Side-chain swaps in a minibinder against a C-type lectin domain

The target was a C-type lectin domain-containing protein from Percomorphaceae.

Target sequence: FRYFGTFRTWARAERDCLSLGAQLASVHSFLEHHQIQNLISESGGGNQETWIGASDAEENSIWFWSDGTIFQFTSWCGGQPNNAGGKQSCVVMNHSVNACWNDEQCTASRPYVCVKKR

Starting binder: DWSEFDERVIEFTVRMFRRRFPRLYRRLRRLRRRGASERELFRVAKRQFKRKGFSDDDIRLLFGIFRFVLREDSGSTSRSERRRFLAFLRQ

Co-folded model of the target and the binder:
Amino acid sequence: FRYFGTFRTWARAERDCLSLGAQLASVHSFLEHHQIQNLISESGGGNQETWIGASDAEENSIWFWSDGTIFQFTSWCGGQPNNAGGKQSCVVMNHSVNACWNDEQCTASRPYVCVKKR
Amino acid sequence: DWSEFDERVIEFTVRMFRRRFPRLYRRLRRLRRRGASERELFRVAKRQFKRKGFSDDDIRLLFGIFRFVLREDSGSTSRSERRRFLAFLRQ
Repeated sequence: FRYFGTFRTWARAERDCLSLGAQLASVHSFLEHHQIQNLISESGGGNQETWIGASDAEENSIWFWSDGTIFQFTSWCGGQPNNAGGKQSCVVMNHSVNACWNDEQCTASRPYVCVKKR
Repeated sequence: DWSEFDERVIEFTVRMFRRRFPRLYRRLRRLRRRGASERELFRVAKRQFKRKGFSDDDIRLLFGIFRFVLREDSGSTSRSERRRFLAFLRQ
């Protein structure tokens, strides 16, 4: 995983990751979740919401990782996803101490994490 | 010159984008095979992404990737097309 402190929309963050041969991070376990949380903290983004690679832009309420892997492991914050305003189609991590996930407007500018496929 | 890394970036991007938006990809591919213009393909993609709250600028970005992916499906893209796509990704 690699953290980028530059604020970008979700789509621009995705393009930046692709340009490096990577993509926005997918999360498949508590281990990966903690690795990303620690990475964000070590990079100085500890209270900053951070883009990860989940979106339901393909189908309403069906979440996909940017790398096409199965969206099975989740760490949603309580009451999430709530789709506030009807257009929150992208996902941020690190909203709280537990780094739980919220849905967010894809036009929001946030730092992001890229992952190279192993 | 052309590097193996650059080739892997292109191949990875094409493969991942097909898997990321599989229904939109298949829909656009079908329309393109039926002779739809790039403008028509863009309008289809824009309608889906705009409904999901993406900005017009970000939609153009995502469609720029789709346009290249669809050309790759119809055959090998030229070296110059691949270089332009890499530059697009690296903006």

All structures and effects on binding described here were predicted by a computer model rather than measured.

Design 1. The starting binder was the first template, meaning the best design so far. Its F88, in helix 5, only grazed target R15 and was swapped F88→M. Per the model, this probably left recognition of the target intact, and the template stayed. Methionine also just grazed R15, suggesting that little depended on this side chain.

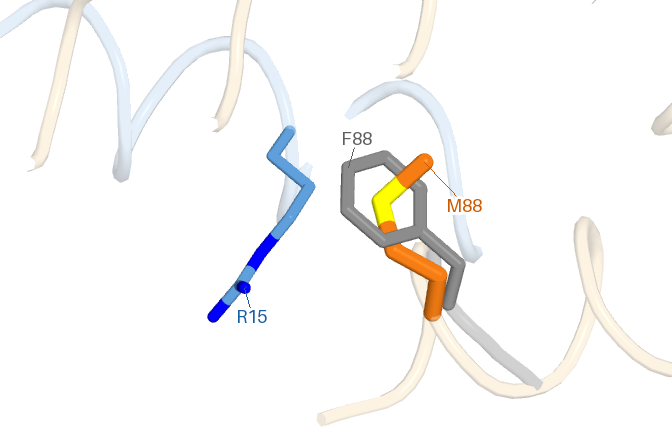
F88→M beside target R15, with the old side chain gray, the new one orange and target residues blue. The close-ups each come from a single predicted structure, whose polar contacts are dashed; only those that persist from model to model count as bonds in the text.

Design 2. M16→F and R20→N were made together in binder helix 1. M16 had rested on target Q23 and D67, while R20 had hydrogen-bonded to target S55 and lain against F64 and S66. There was reason to expect stronger binding, and this became the template. F16 settled against target W10, E14 and S66, and N20 hydrogen-bonded to the backbone of W65 and S66. An aromatic ring and a short amide plausibly fitted this surface better, though their contributions were not separated here.

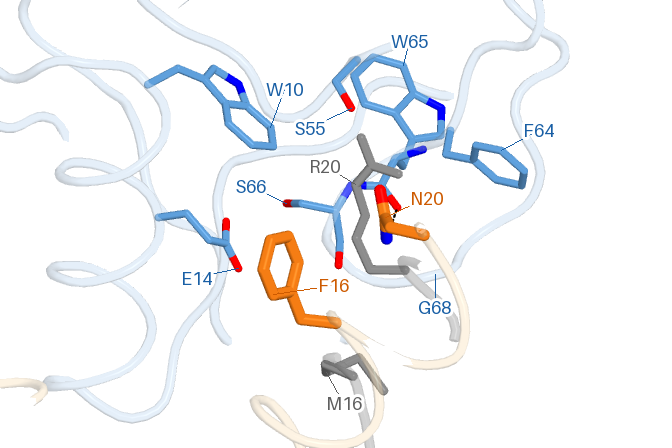
M16→F and R20→N near target W10, E14, W65 and S66.

Design 3. F12→I and F16→R replaced both rings of this helix 1 patch. F12 had covered target G21, A22 and Q23, and F16 had met W10, E14 and S66. When the swaps entered the template, predicted binding weakened. Binder I12 kept only target Q23, and R16 turned toward Q23 and D67, bonding to the latter's backbone. That bond apparently did not repay the lost packing.

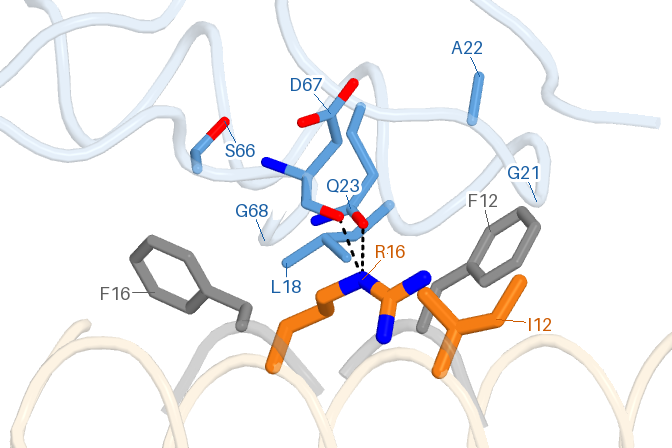
F12→I and F16→R near target G21, A22, Q23, S66 and D67.

Design 4. F54→L altered the binder loop between helices 3 and 4, where the ring lay against target A57 and C106. Per the model, this swap probably impaired recognition severely. No reliable bound arrangement emerged. Since leucine is also hydrophobic, the site seemed to need phenylalanine's size or flat shape.

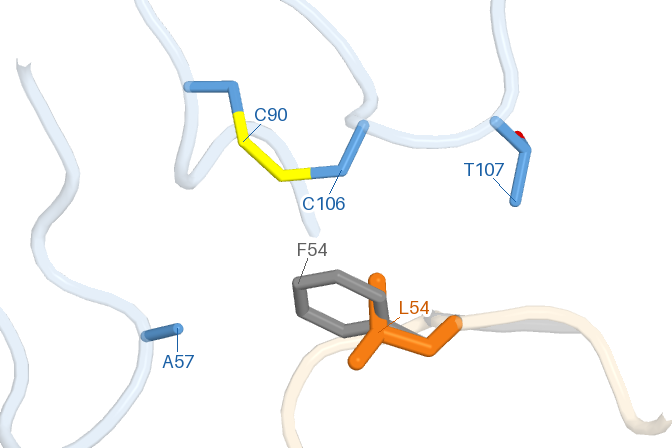
F54→L near target A57 and C106.

Design 5. N20→V was paired with L89→Q in binder helix 5. N20 had bonded to the backbone of target W65 and S66, and L89 had leaned on target R15 and S19. There was reason to expect weaker binding. Q89 kept both neighbors, whereas V20 lay against target F64 and S66 without hydrogen bonds. Valine's lack of a polar group was a plausible cause, although Q89 may have contributed.

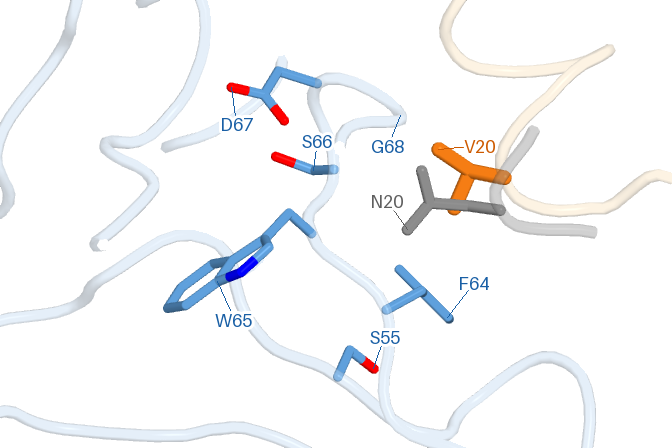
N20→V near target F64, W65 and S66.

Design 6. N20→L came with K52→L in binder helix 3. N20 had held the target backbone at W65 and S66, while K52 had touched target A57 and hydrogen-bonded to N60 and the D56 backbone. With both swaps in the template, predicted binding fell sharply. The binder could not be placed with confidence. Leucine side chains cannot form hydrogen bonds, so either loss, or both, could have been responsible.

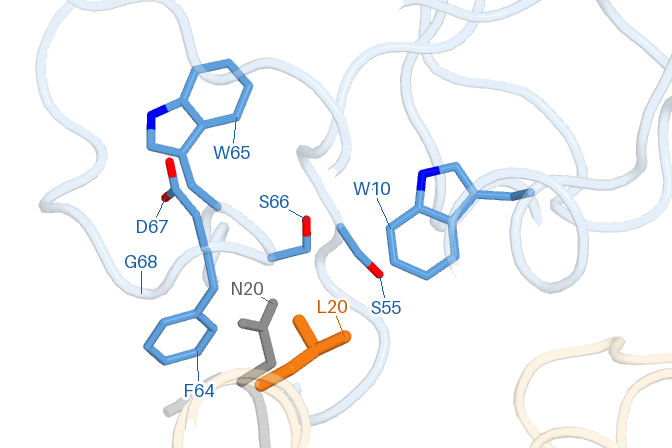
N20→L near target W65 and S66.

Design 7. Q91→W changed the binder's last residue, which only brushed target R15. Per the model, this probably impaired recognition. Tryptophan made no more contact than glutamine had, so the contacts did not explain the decline.

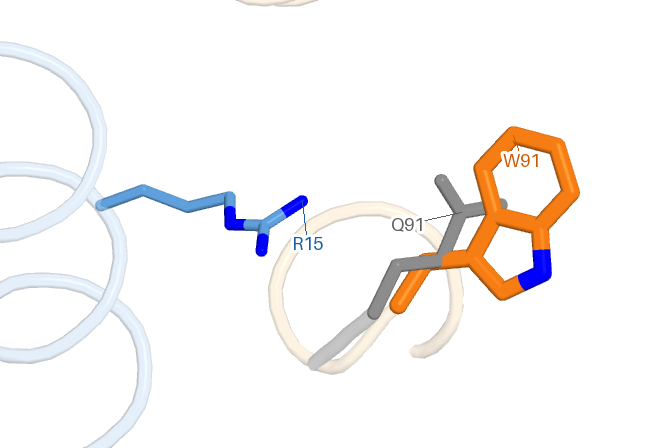
Q91→W beside target R15.

Design 8. F21→H, in the loop after binder helix 1, accompanied D57→A in helix 4. F21 had rested on target A57 and E58, while D57 had scarcely reached target R12. There was reason to expect much weaker binding. The model found no convincing placement. The smaller, more polar ring was a likely culprit, but removing an aspartate near the start of a helix could also have unsettled the binder.

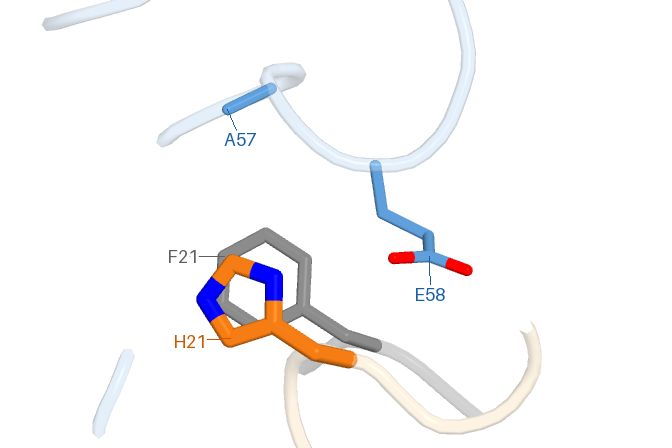
F21→H near target A57 and E58.

Design 9. F12→Y was combined with L24→R in binder helix 2. F12 had covered target G21 through Q23, and L24 had bonded to target E58 through its own backbone. When these entered the template, predicted binding was essentially unchanged, and neither was kept. Y12 added a hydrogen bond to the target K117 backbone, and R24 added a salt bridge to E58. Binder N20 lost its two bonds, however, perhaps canceling those gains.

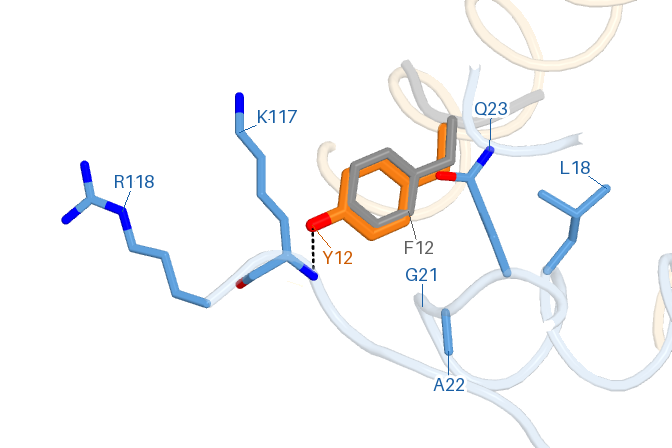
F12→Y near target G21, A22, Q23 and K117.

Design 10. F12→K alone replaced the binder ring lying over target G21, A22 and Q23. Per the model, this probably enhanced recognition, and the design became the template. K12 kept all three neighbors and added a hydrogen bond to the G21 backbone. Lysine probably suited the site because its hydrocarbon stem could pack while its charged tip reached a carbonyl oxygen.

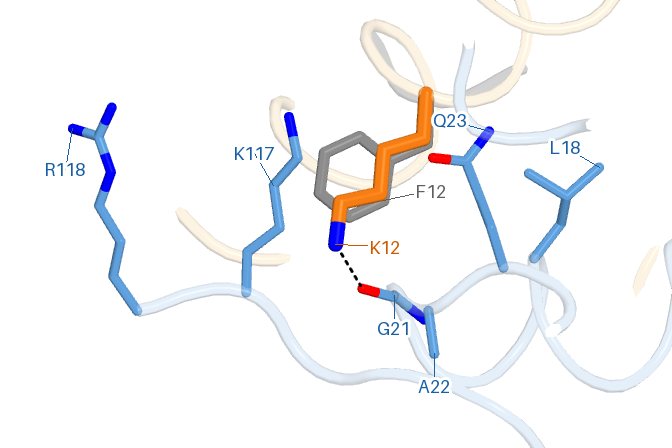
F12→K near target G21, A22 and Q23.

Design 11. L24→I was joined by K52→H. Binder L24 had made a backbone bond to target E58, and K52 had touched target A57 and bonded to N60. There was reason to expect far weaker binding. No trustworthy complex was obtained. Histidine lacks lysine's reach and dependable charge, while branched isoleucine could have disturbed the start of helix 2, so the cause remained unresolved.

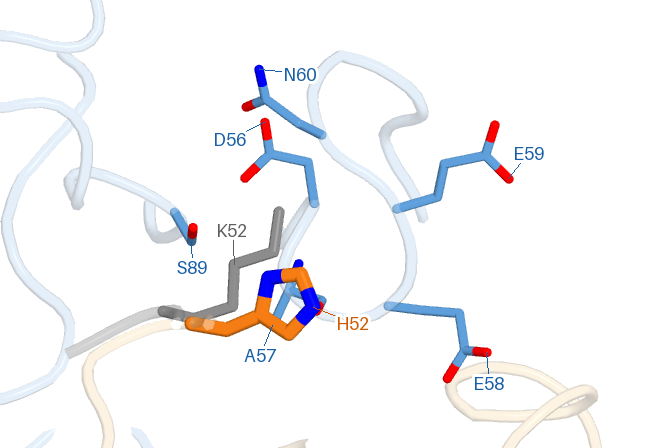
K52→H near target D56, A57 and N60.

Design 12. T13→N in binder helix 1 was made with F21→R. T13 had grazed target L18, and F21 had lain on target A57 and E58. When the pair entered the template, predicted binding weakened. The binder shifted, with N13 bonding to the target G21 backbone and R21 forming a salt bridge with E58 and touching F64. Binder K12 lost its packing on target G21 and A22, suggesting that the new contacts came at the expense of better ones.

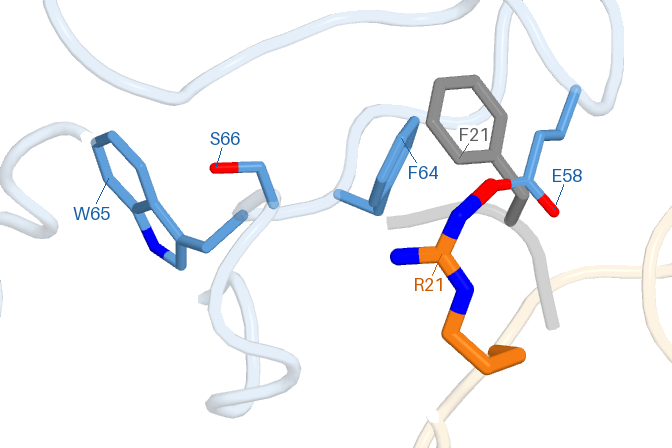
F21→R near target E58 and F64, with the old binder laid onto the new pose.

Design 13. Q48→H changed a binder helix 3 residue that lightly touched target A57 and E58. Per the model, recognition probably remained intact, and the template stayed. H48 bonded to the A57 backbone and rested on E58, but binder P22 and L89 each lost a contact, which may have offset this.

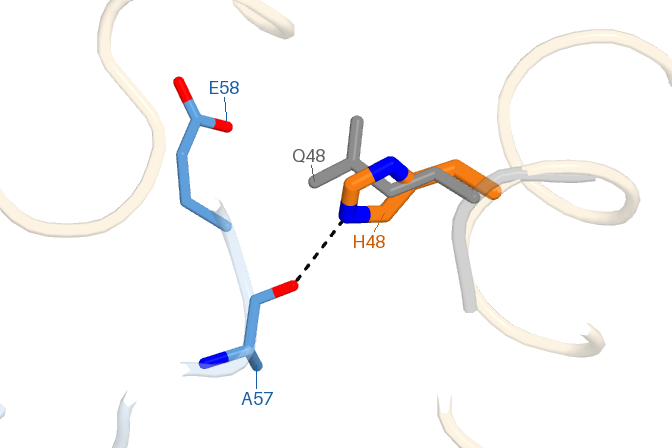
Q48→H near target A57 and E58.

Design 14. F49→I in binder helix 3 came with D58→R in helix 4. F49 had rested on target A57, while D58 had hydrogen-bonded to target T9 and touched A11. There was reason to expect much weaker binding. No dependable bound structure resulted. Arginine would bring bulk and positive charge close to target R12, though losing the F49 ring might have mattered as much.

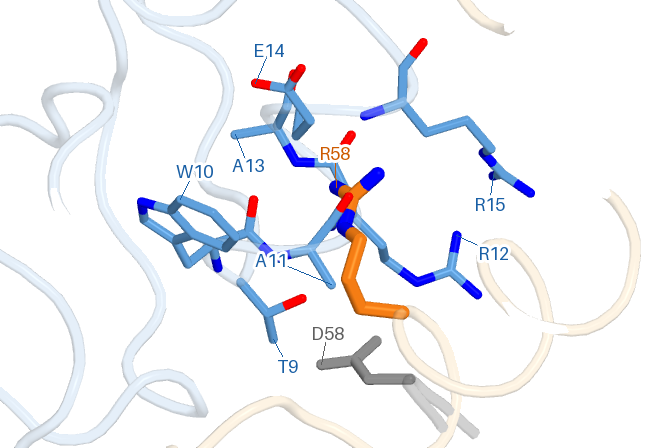
D58→R near target T9, A11 and R12, with the variant laid onto the earlier design's pose.

Design 15. L24→Y and D58→N replaced the binder residues that bonded to target E58 and T9, respectively. Once both were in the template, predicted binding was greatly weakened. The binder's position again became uncertain. Asparagine retains aspartate's shape without its charge, hinting that the charge mattered, but the bulky tyrosine was an equally possible cause.

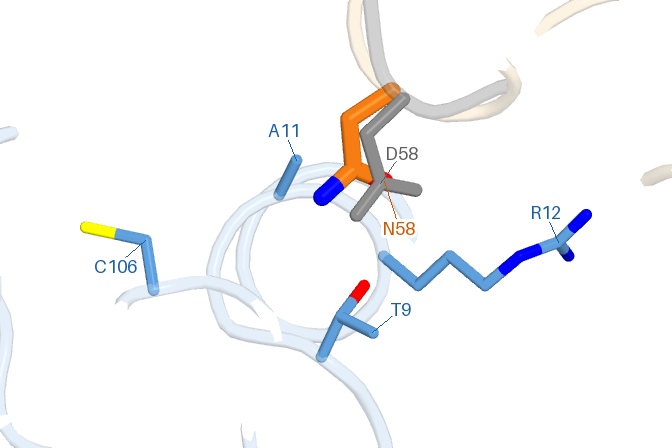
D58→N near target T9, A11 and R12, with the variant laid onto the earlier design's pose.

Design 16. K12→M replaced the binder lysine that lay along target G21 through Q23 and bonded to the G21 backbone. Per the model, this probably impaired recognition. Methionine preserved the packing but lost that hydrogen bond. Because the two side chains have similar length, this supported the idea that lysine's amino group supplied its advantage.

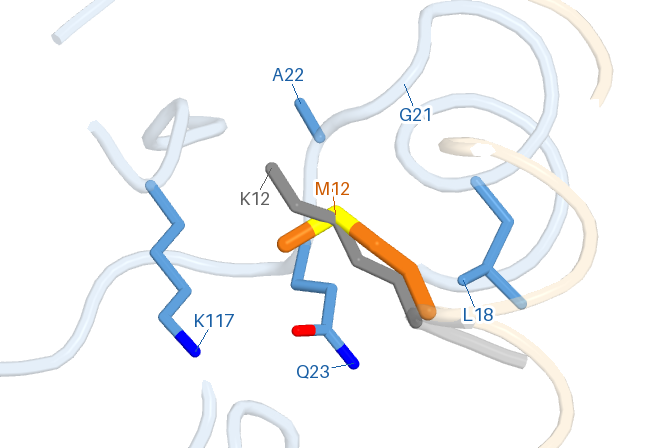
K12→M near target G21, A22 and Q23.

Design 17. R8→D in binder helix 1 was paired with L61→W in helix 4. R8 had skimmed target G21, and L61 had sat against target A11, R12 and R15. There was reason to expect far weaker binding. D8 hardly reached the target, while W61 spread across target A11, E14, R15 and L18. Binder K12 and D58 lost packing on target A22 and T9, respectively. Tryptophan may have crowded the interface, although the charge reversal could also have hurt.

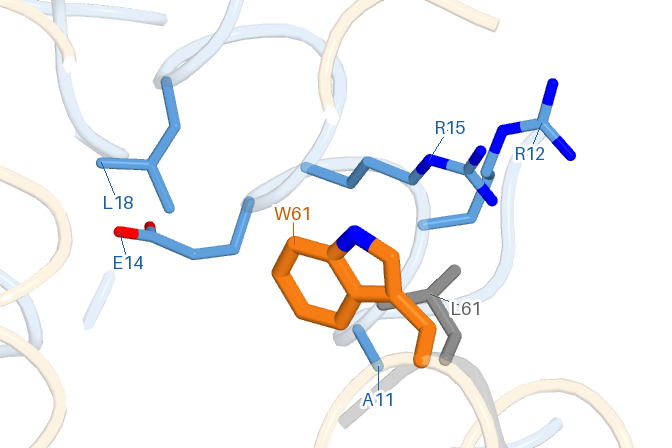
L61→W near target A11, R12, E14, R15 and L18.

Design 18. E11→R and T13→S were both in binder helix 1. E11 had made no lasting target contact, and T13 had only grazed target L18. When they were introduced, predicted binding improved, and this became the template. R11 still made no stable contact and S13 still just grazed L18, so the contacts offered no explanation, and neither swap could be credited alone.

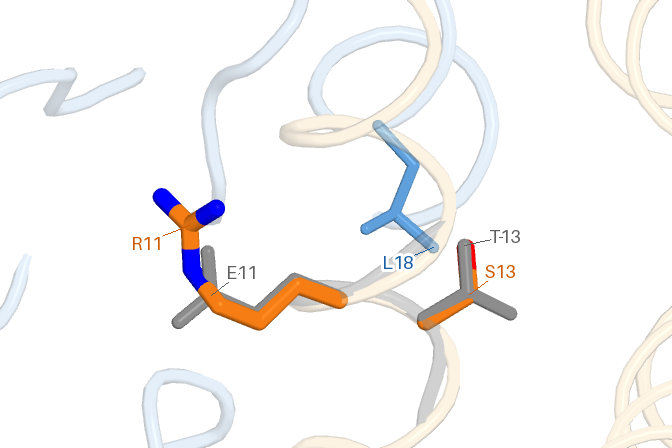
E11→R and T13→S, shown with target L18.

Design 19. N20→R restored the binder's original residue in place of the asparagine bonded to the backbone of target W65 and S66. Per the model, this probably impaired recognition. R20 bonded to target S55 and lay against F64 and S66, while binder K12 lost its bonds to target G21 and Q23. The longer side chain may have nudged helix 1 out of place. This single swap favored asparagine over arginine independently of any change at binder position 16.

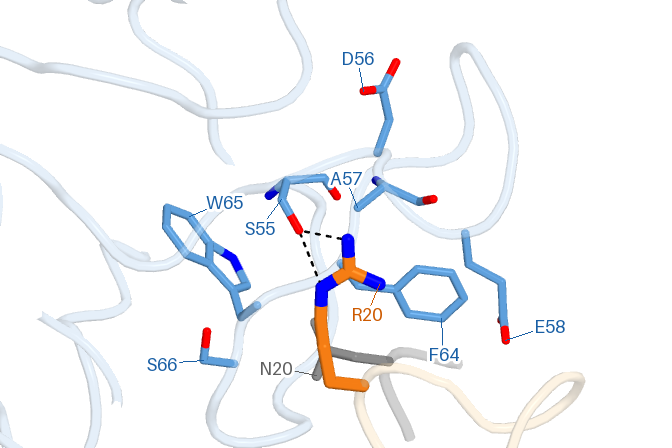
N20→R near target S55, F64, W65 and S66.

The best binder was design 18, carrying E11→R, F12→K, T13→S, M16→F and R20→N. It was predicted to bind far better than the starting binder, with a confidently modelled interface.

Final binder: DWSEFDERVIRKSVRFFRRNFPRLYRRLRRLRRRGASERELFRVAKRQFKRKGFSDDDIRLLFGIFRFVLREDSGSTSRSERRRFLAFLRQ

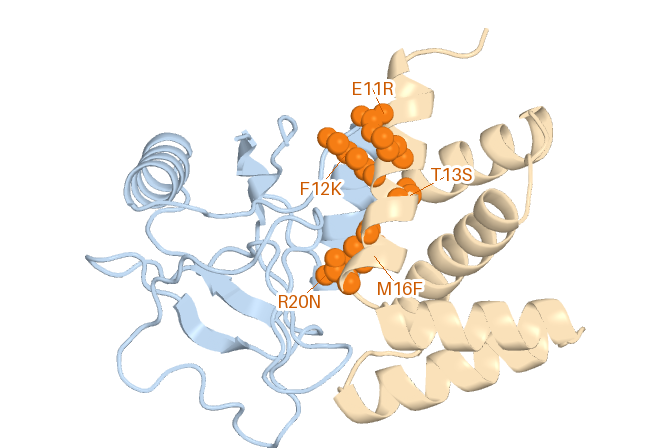
The whole final complex, with the target pale blue, the binder pale orange and the side chains that differ from the start as orange spheres.

For this target, the predictions favored a binder helix 1 that combined packing with hydrogen bonds to exposed target backbone. Binder position 12 did best with lysine, lying along target G21 through Q23 and bonding through its tip. Position 20 did best with a short amide facing target W65 and S66. Between them, F16 rested on target W10, E14 and S66, although it was never tested alone.

Elsewhere, the predictions favored keeping the ring of binder F54 against target A57 and C106, where even leucine fared very poorly. Paired swaps gave less certain support for the rings of binder F21 and F49 near target A57, a long basic K52 reaching target N60, a small acidic D58 at target T9, and a medium-sized hydrophobic L61 against the target helix at A11 through R15.

The changes to avoid were shrinking F54, stripping the polar groups from binder positions 12 and 20, and probably adding bulk at 58 or 61. Swaps at the marginal binder positions 48, 88 and 91 brought no predicted gain, and new salt bridges or hydrogen bonds often went unrewarded when established contacts were lost alongside them.